# Shaping a nanobody against a DUF6894 family protein

The target is a DUF6894 family protein from Phenylobacterium sp.: MPKFYFHTQDGHVTHDEDGTILPNLASARREAVRISCQMLRMREDEFWLTRSWQMTVTDEVGLVLFPIDVAAHLSPAVAGTLP

The starting binder is a nanobody: QVQLQESGGGLVMTGGSLRLSCAVSGRNSRAATGAWFRQAPGKEREFVSGMNVRRDYTYSADSVKDRFTISRDKTKNTVYLQMNSLKPEDTAVYYCAAIRFRLNFFTNNEFFFKYWGQGTQVTVSS

Co-folded model of the target and the binder:
């Protein structure tokens, strides 16, 4: 079964050095989405500090298989007035 | 390596309470993300509750979220599962599990957990 590495960024980069064995790429995509959703839900206020969440999933040799990018963009009218 | 040892299982009546303990030891054990899983006879192992100690978050399966609470004693490096209002369907072997320190997210998928205890039996009788 293939091994996948789940690297994340939400203000600082966290490198997955261990990897996780999953049955296939479809399983890795499903887990990447589930993890991203849980992190956003659990960290609603913290998300707004950087307004971004990124996960980059790679194989054992570092080939990027897919990213997940979540971003929020403030309108120019409110930029710089929020905490 | 991280080593996990469960304790506190046993027989309890429906409606009762029980607290499970998971002693966490070994190299780099203080930063491990801890969780509880359970396996009833004839069923697949399922996620119960977990916490990410770096981000101070907890998460529980919908079936137990109003009855079970995960917590940690930092001075003893011990993770607890407080189980209240127990039902016969909570009968299972309960396992403590941990993810390596460097994962900075929360997951309920058992394949992400590299370290496992040997399990403690919880039996809830009518």
């Amino acid at each position: 079964m293939p091994k996948f590495y789940f690297h994340t960024q939400d203000g600082h980069v966290t490198h997955d050095e261990d990897g996780t064995i999953l049955p296939n790429l479809a399983s890795a995509r499903r887990e990447a989405v589930r993890i991203s959703c849980q992190m956003l839900r659990m960290r609603e206020d913290e998300f707004w500090l950087t307004r971004s969440w990124q996960m980059t999933v790679t194989d054992e040799v570092g080939l990027v298989l897919f990213p997940i990018d979540v971003a929020a963009h403030l309108s120019p009218a409110v930029a710089g007035t929020l905490p | 390596q991280v080593q996990l040892q469960e304790s506190g299982g046993g027989l309890v009546m429906t409606g009762g309470s029980l607290r499970l303990s998971c002693a966490v030891s070994g190299r780099n054990s203080r930063a491990a993300t801890g969780a509880w899983f359970r396996q009833a006879p004839g069923k697949e192992r399922e996620f119960v509750s977990g916490m990410n100690v770096r981000r101070d978050y907890t998460y529980s399966a919908d079936s137990v979220k109003d009855r079970f609470t995960i917590s940690r004693d930092k001075t003893k490096n011990t993770v607890y599962l407080q189980m209240n209002s127990l039902k016969p369907e909570d009968t299972a072997v309960y396992y403590c599990a941990a993810i390596r320190f460097r994962l900075n997210f929360f997951t309920n998928n058992e394949f992400f957990f590299k370290y496992w205890g040997q399990g403690t039996q919880v039996t809830v009788s009518s």

The site has two chemical characters. Target F6, I35, M39 and M42 offer a hydrophobic surface built from strand and helix, while target D10, D16, E17 and D18 supply negative charge from loops. The binder's CDR3 loop sets F105 and F112 against target F6 and I35. From CDR2, Y57 rests on target M42 and R43, and R55 forms a salt bridge with target D10.

Numbering runs sequentially along each chain, not by an antibody scheme, and residues are the binder's unless marked as the target's. All structures, and all verdicts on whether binding rises, falls or holds, are computed rather than measured. Each trial mutates the incumbent, the best design so far.

## 1. T58R, N104Y and F111A

The binder bearing T58R, N104Y and F111A is predicted to stick about as well as the starting design, which remains the incumbent. Contacts from 104 to target T14 and from 111 to target L22 fade, and R58 finds no steady partner. R55 loses its salt bridge, while F106 gains target Q38, so losses and gains may cancel.

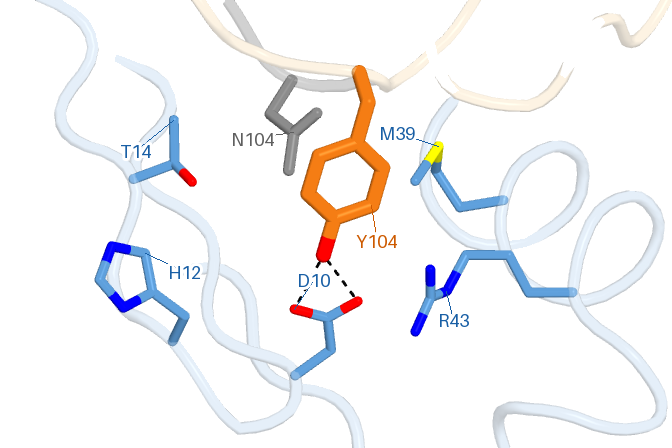
N104Y, with the old side chain gray, the new one orange, and target residues including T14 and M39 blue. Dashes in these pictures mark polar contacts in a single prediction; the discussion ignores those that don't recur across predictions.

## 2. L103R, F106P and F111N

Computationally, the binder carrying L103R, F106P and F111N binds more favorably, and it becomes the incumbent. L103 only grazes target D16, whereas R103 forms a salt bridge with it and hydrogen-bonds to target T20 and the G19 backbone. P106 extends its position's contact from target M42 to Q38 and M39, while N111 loosens from target L22. A cation plausibly suits the acidic loop, although no mutation is isolated.

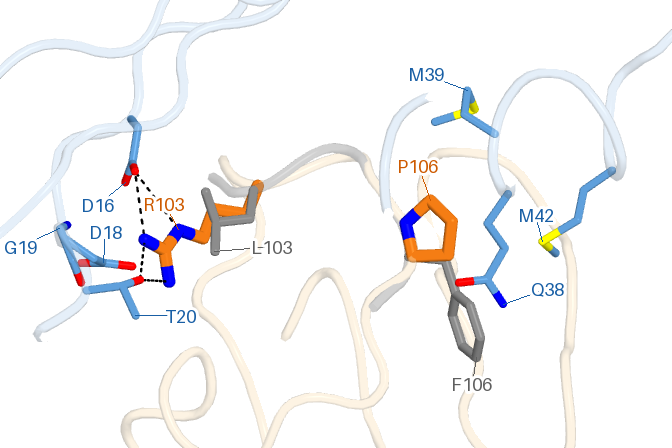
F106P and L103R with target D16, G19, T20, Q38, M39 and M42.

## 3. R54I

There is reason to expect that R54I weakens binding, so the incumbent stays. R54 merely brushes target T14, and I54 has no lasting partner. These contacts do not explain the loss.

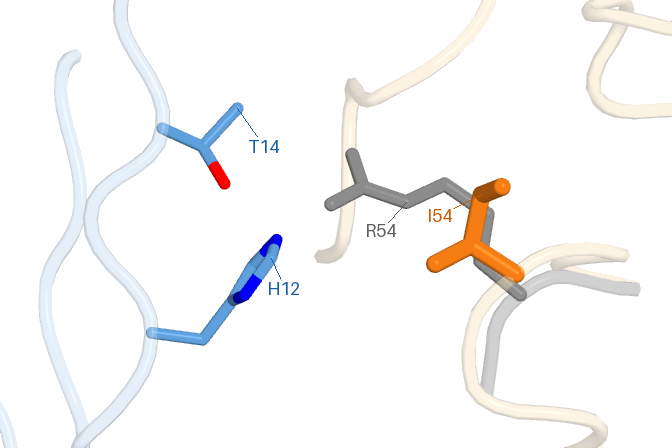
R54I with target H12 and T14.

## 4. Y57M

The Y57M variant is predicted to bind more strongly and is carried forward. In the incumbent, Y57 lies against target M42, but M57 reaches target M39 and R43 as well. Elsewhere, N111 settles against target L22. Flexible methionine probably follows this methionine-rich surface better than a rigid ring does.

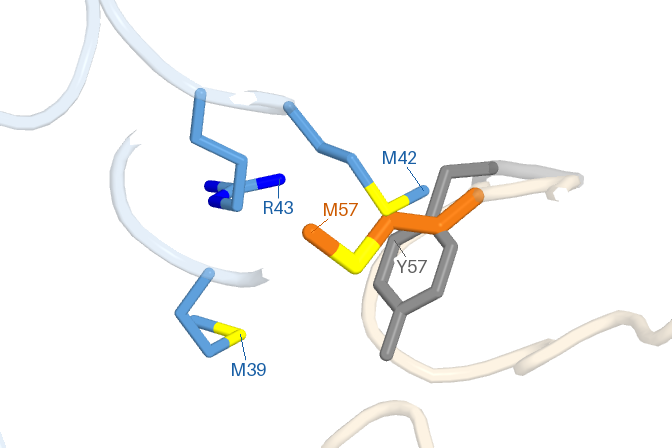
Y57M with target M39, M42 and R43.

## 5. F105L

With F105L, the binder is modelled to stick far worse, and the incumbent stands. F105 nestles among target F6, I35 and M39, whereas the variant cannot be placed reliably. Leucine is also hydrophobic, so the ring's size or flat shape seems to matter.

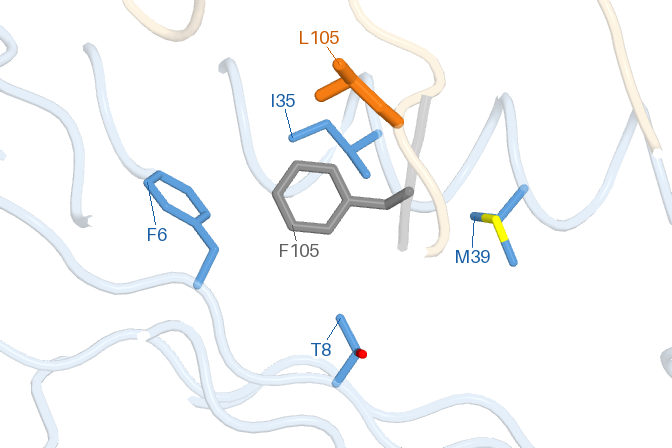
F105L laid onto the earlier design's pose, with target F6, T8, I35 and M39.

## 6. P106F and F112M

The binder carrying P106F and F112M compares very unfavorably in computed binding and is set aside. P106 touches target Q38, M39 and M42, and F112 spans target F6, T20, E31 and I35. No dependable complex emerges for the variant. Since the starting design accommodates F106, suspicion leans toward F112M, without proof.

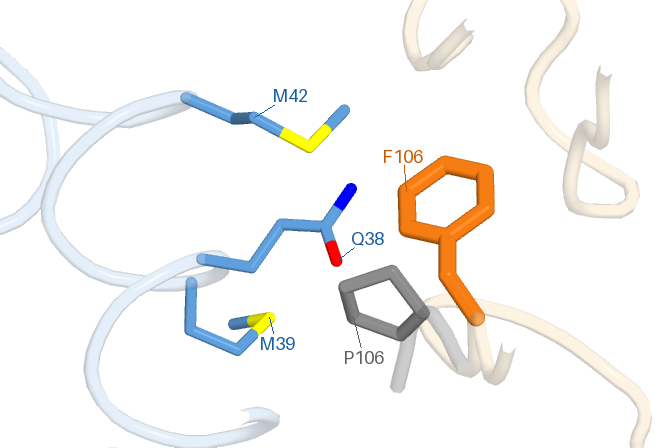
P106F laid onto the earlier design's pose, with target Q38, M39 and M42.

## 7. R100Q, R102S and R103K

Together, R100Q, R102S and R103K are expected to strengthen binding, and all are kept. Q100 trades a salt bridge with target D18 for a hydrogen bond. S102 likewise trades one with target E17 for a hydrogen bond to that residue's backbone. K103 loses target T20 but keeps the G19 backbone bond and pairs with both target D16 and D18.

Elsewhere, N104 loses hydrogen bonds to target T8 and T14, and P106 leaves target M42. One well-placed cation with neutral polar neighbors may suit the acidic loop better than clustered arginines.

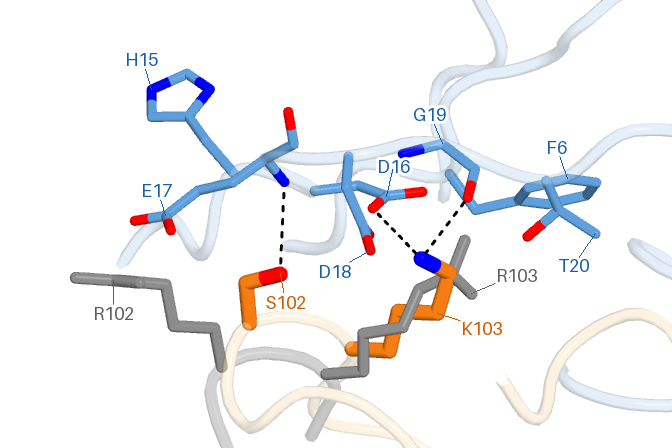
R103K and R102S with target F6 and the loop from H15 to T20.

## 8. R55Q, K103G and T107A

The R55Q, K103G and T107A variant is predicted to bind much less strongly and is dropped. It removes the charges that pair with target D10, D16 and D18, and shortens T107, which leans on target I35. Its placement is uncertain. Lost salt bridges are a plausible cause, but the effects cannot be separated.

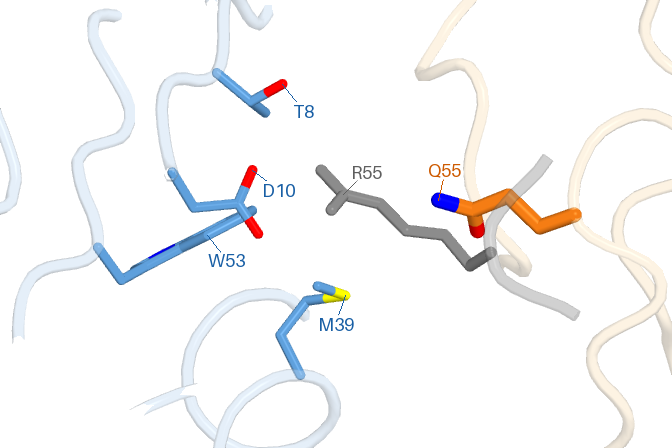
R55Q laid onto the earlier design's pose, with target T8, D10, M39 and W53.

## 9. S102T, K103P and F112W

The binder bearing S102T, K103P and F112W is expected to stick far worse than the incumbent, which stays. Its own contacts are uncertain. Threonine adds a branch beside target E17, proline removes the charge facing target D16 and D18, and tryptophan may crowd target F6 and I35. Any of these could contribute.

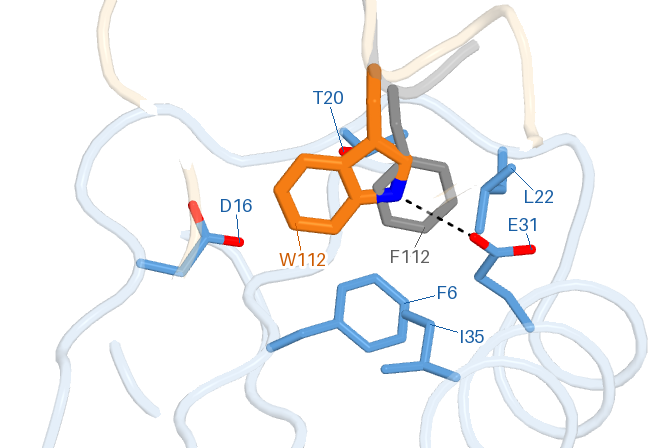
F112W with target F6, D16, T20, L22, E31 and I35.

## 10. F112V

Computationally, the F112V binder binds far less favorably, so F112 is retained. No trustworthy bound arrangement appears. Short, branched valine probably cannot fill the space that the ring occupies among target F6, T20, E31 and I35.

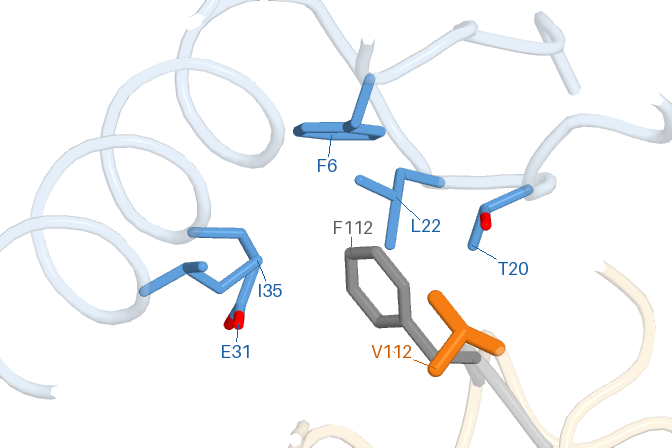
F112V laid onto the earlier design's pose, with target F6, T20, E31 and I35.

## 11. Y59S, F105L and N109V

Y59S, F105L and N109V are expected to make binding much weaker, and none is kept. In the incumbent, Y59 meets target M42, F105 meets target F6, I35 and M55, and N109 hydrogen-bonds to target E31. The variant has no reliable placement. F105L could suffice for the loss, as in trial 5, so little is learned about its companions.

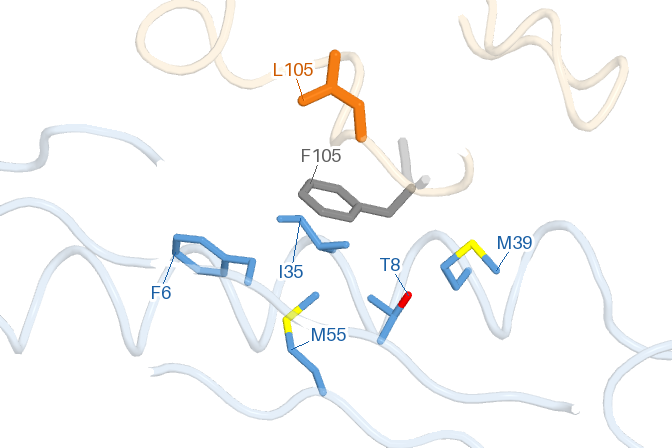
F105L laid onto the earlier design's pose, with target F6, I35, M39 and M55.

## 12. Y59W and Q100H

The Y59W and Q100H variant is modelled to bind more strongly and takes over as incumbent. W59 keeps target M42 and adds Q38, while H100 stays against target D18 without glutamine's hydrogen bond. Broader coverage of the helix by tryptophan is an attractive explanation, but either mutation could be responsible.

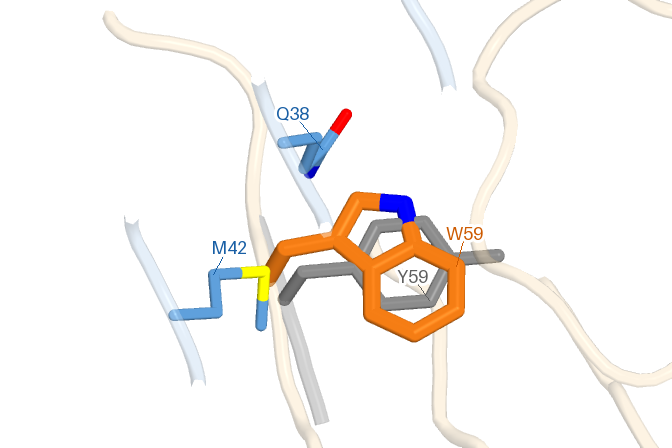
Y59W with target Q38 and M42.

## 13. T58R, P106T and N111Q

Bearing T58R, P106T and N111Q, the binder is predicted to stick far worse and is discarded. T58 only skims target M42, P106 sits against target Q38 and M39, and N111 touches target L22. Without a credible model of the new complex, the cause remains open.

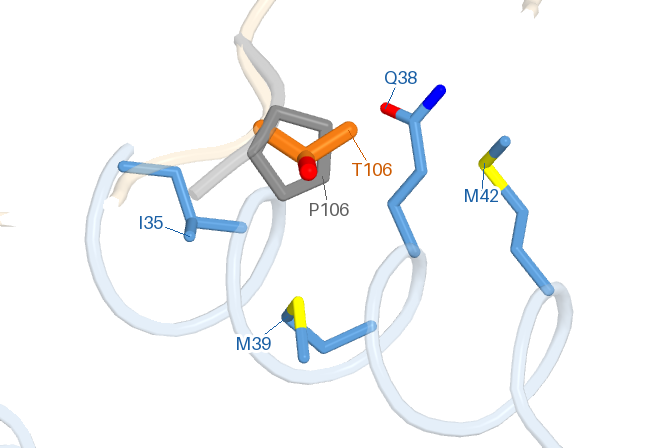
P106T laid onto the earlier design's pose, with target I35, Q38, M39 and M42.

## 14. R55S, D56L and S102N

With R55S, D56L and S102N, computed binding is far less favorable, and the incumbent holds. S55 gives up arginine's salt bridge to target D10, contact with target M39 and backbone hydrogen bond with target R43. N102 loses the bond to the target E17 backbone, and K103 no longer pairs with target D18. Position 56 has no steady partner either way, so the damage plausibly comes from 55, 102 or both.

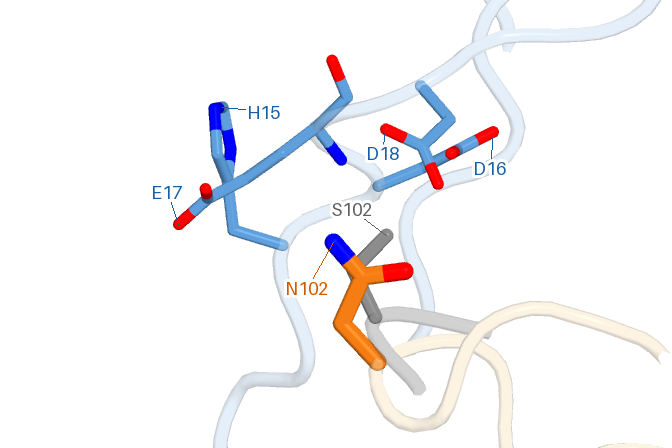
S102N with target H15, D16, E17 and D18.

## 15. P106T

There is reason to expect that P106T alone makes binding much weaker, so proline stays. The binder shifts, and residue 106 leaves target Q38 and M39 for target E17. Proline's nonpolar ring may both suit the helix and restrain CDR3. This mutation could also account for trial 13.

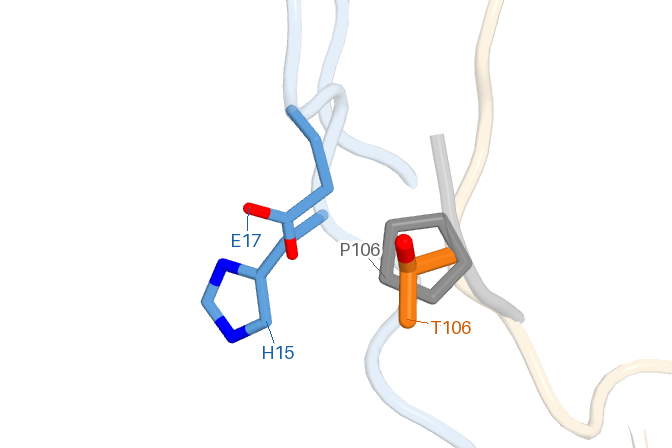
P106T with the old binder laid onto the new pose, beside target H15 and E17.

## 16. R55G, N111L and F112L

The R55G, N111L and F112L variant is predicted to bind far less strongly and is not adopted. G55 loses arginine's contacts, while L111 preserves the one with target L22. L112 keeps target T20 and E31 but misses target F6 and I35. A new hydrogen bond from T107 to target E31 apparently fails to compensate.

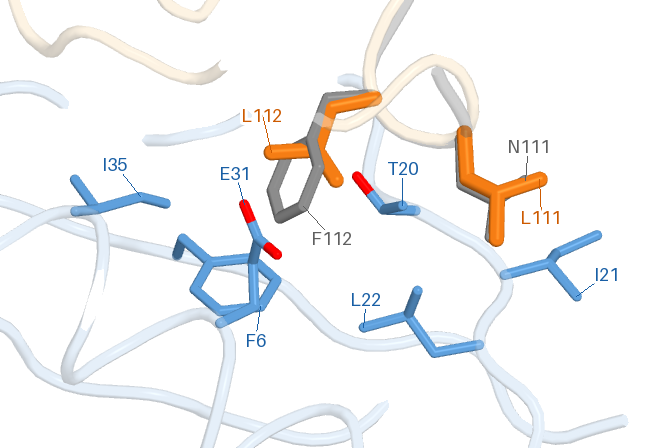
F112L and N111L with target F6, T20, L22, E31 and I35.

## What the target wants

The best design comes from trial 12 and is predicted to bind far better than the start, with a confidently modelled interface. It carries Y57M, Y59W, R100H, R102S, L103K, F106P and F111N.

Its sequence is: QVQLQESGGGLVMTGGSLRLSCAVSGRNSRAATGAWFRQAPGKEREFVSGMNVRRDMTWSADSVKDRFTISRDKTKNTVYLQMNSLKPEDTAVYYCAAIHFSKNFPTNNENFFKYWGQGTQVTVSS

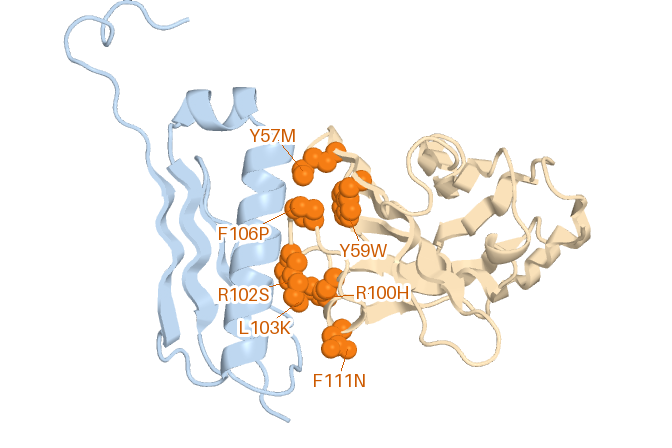
The final complex, with the target pale blue, the binder pale orange, and side chains that differ from the start as orange spheres.

The predictions favor phenylalanines at 105 and 112 against target F6 and I35, proline at 106 against target Q38 and M39, and flexible methionine at 57 against target M39 and M42. Single mutations support each choice.

On the less direct evidence of combined mutations, they favor cations at 55 and 103, facing target D10 and the D16 and D18 pair respectively. They also favor a small hydrogen-bonding residue at 102, histidine at 100 and a broad aromatic at 59. They argue against shrinking either phenylalanine, putting threonine at 106 or isoleucine at 54, and stripping the charges that meet the target's aspartates.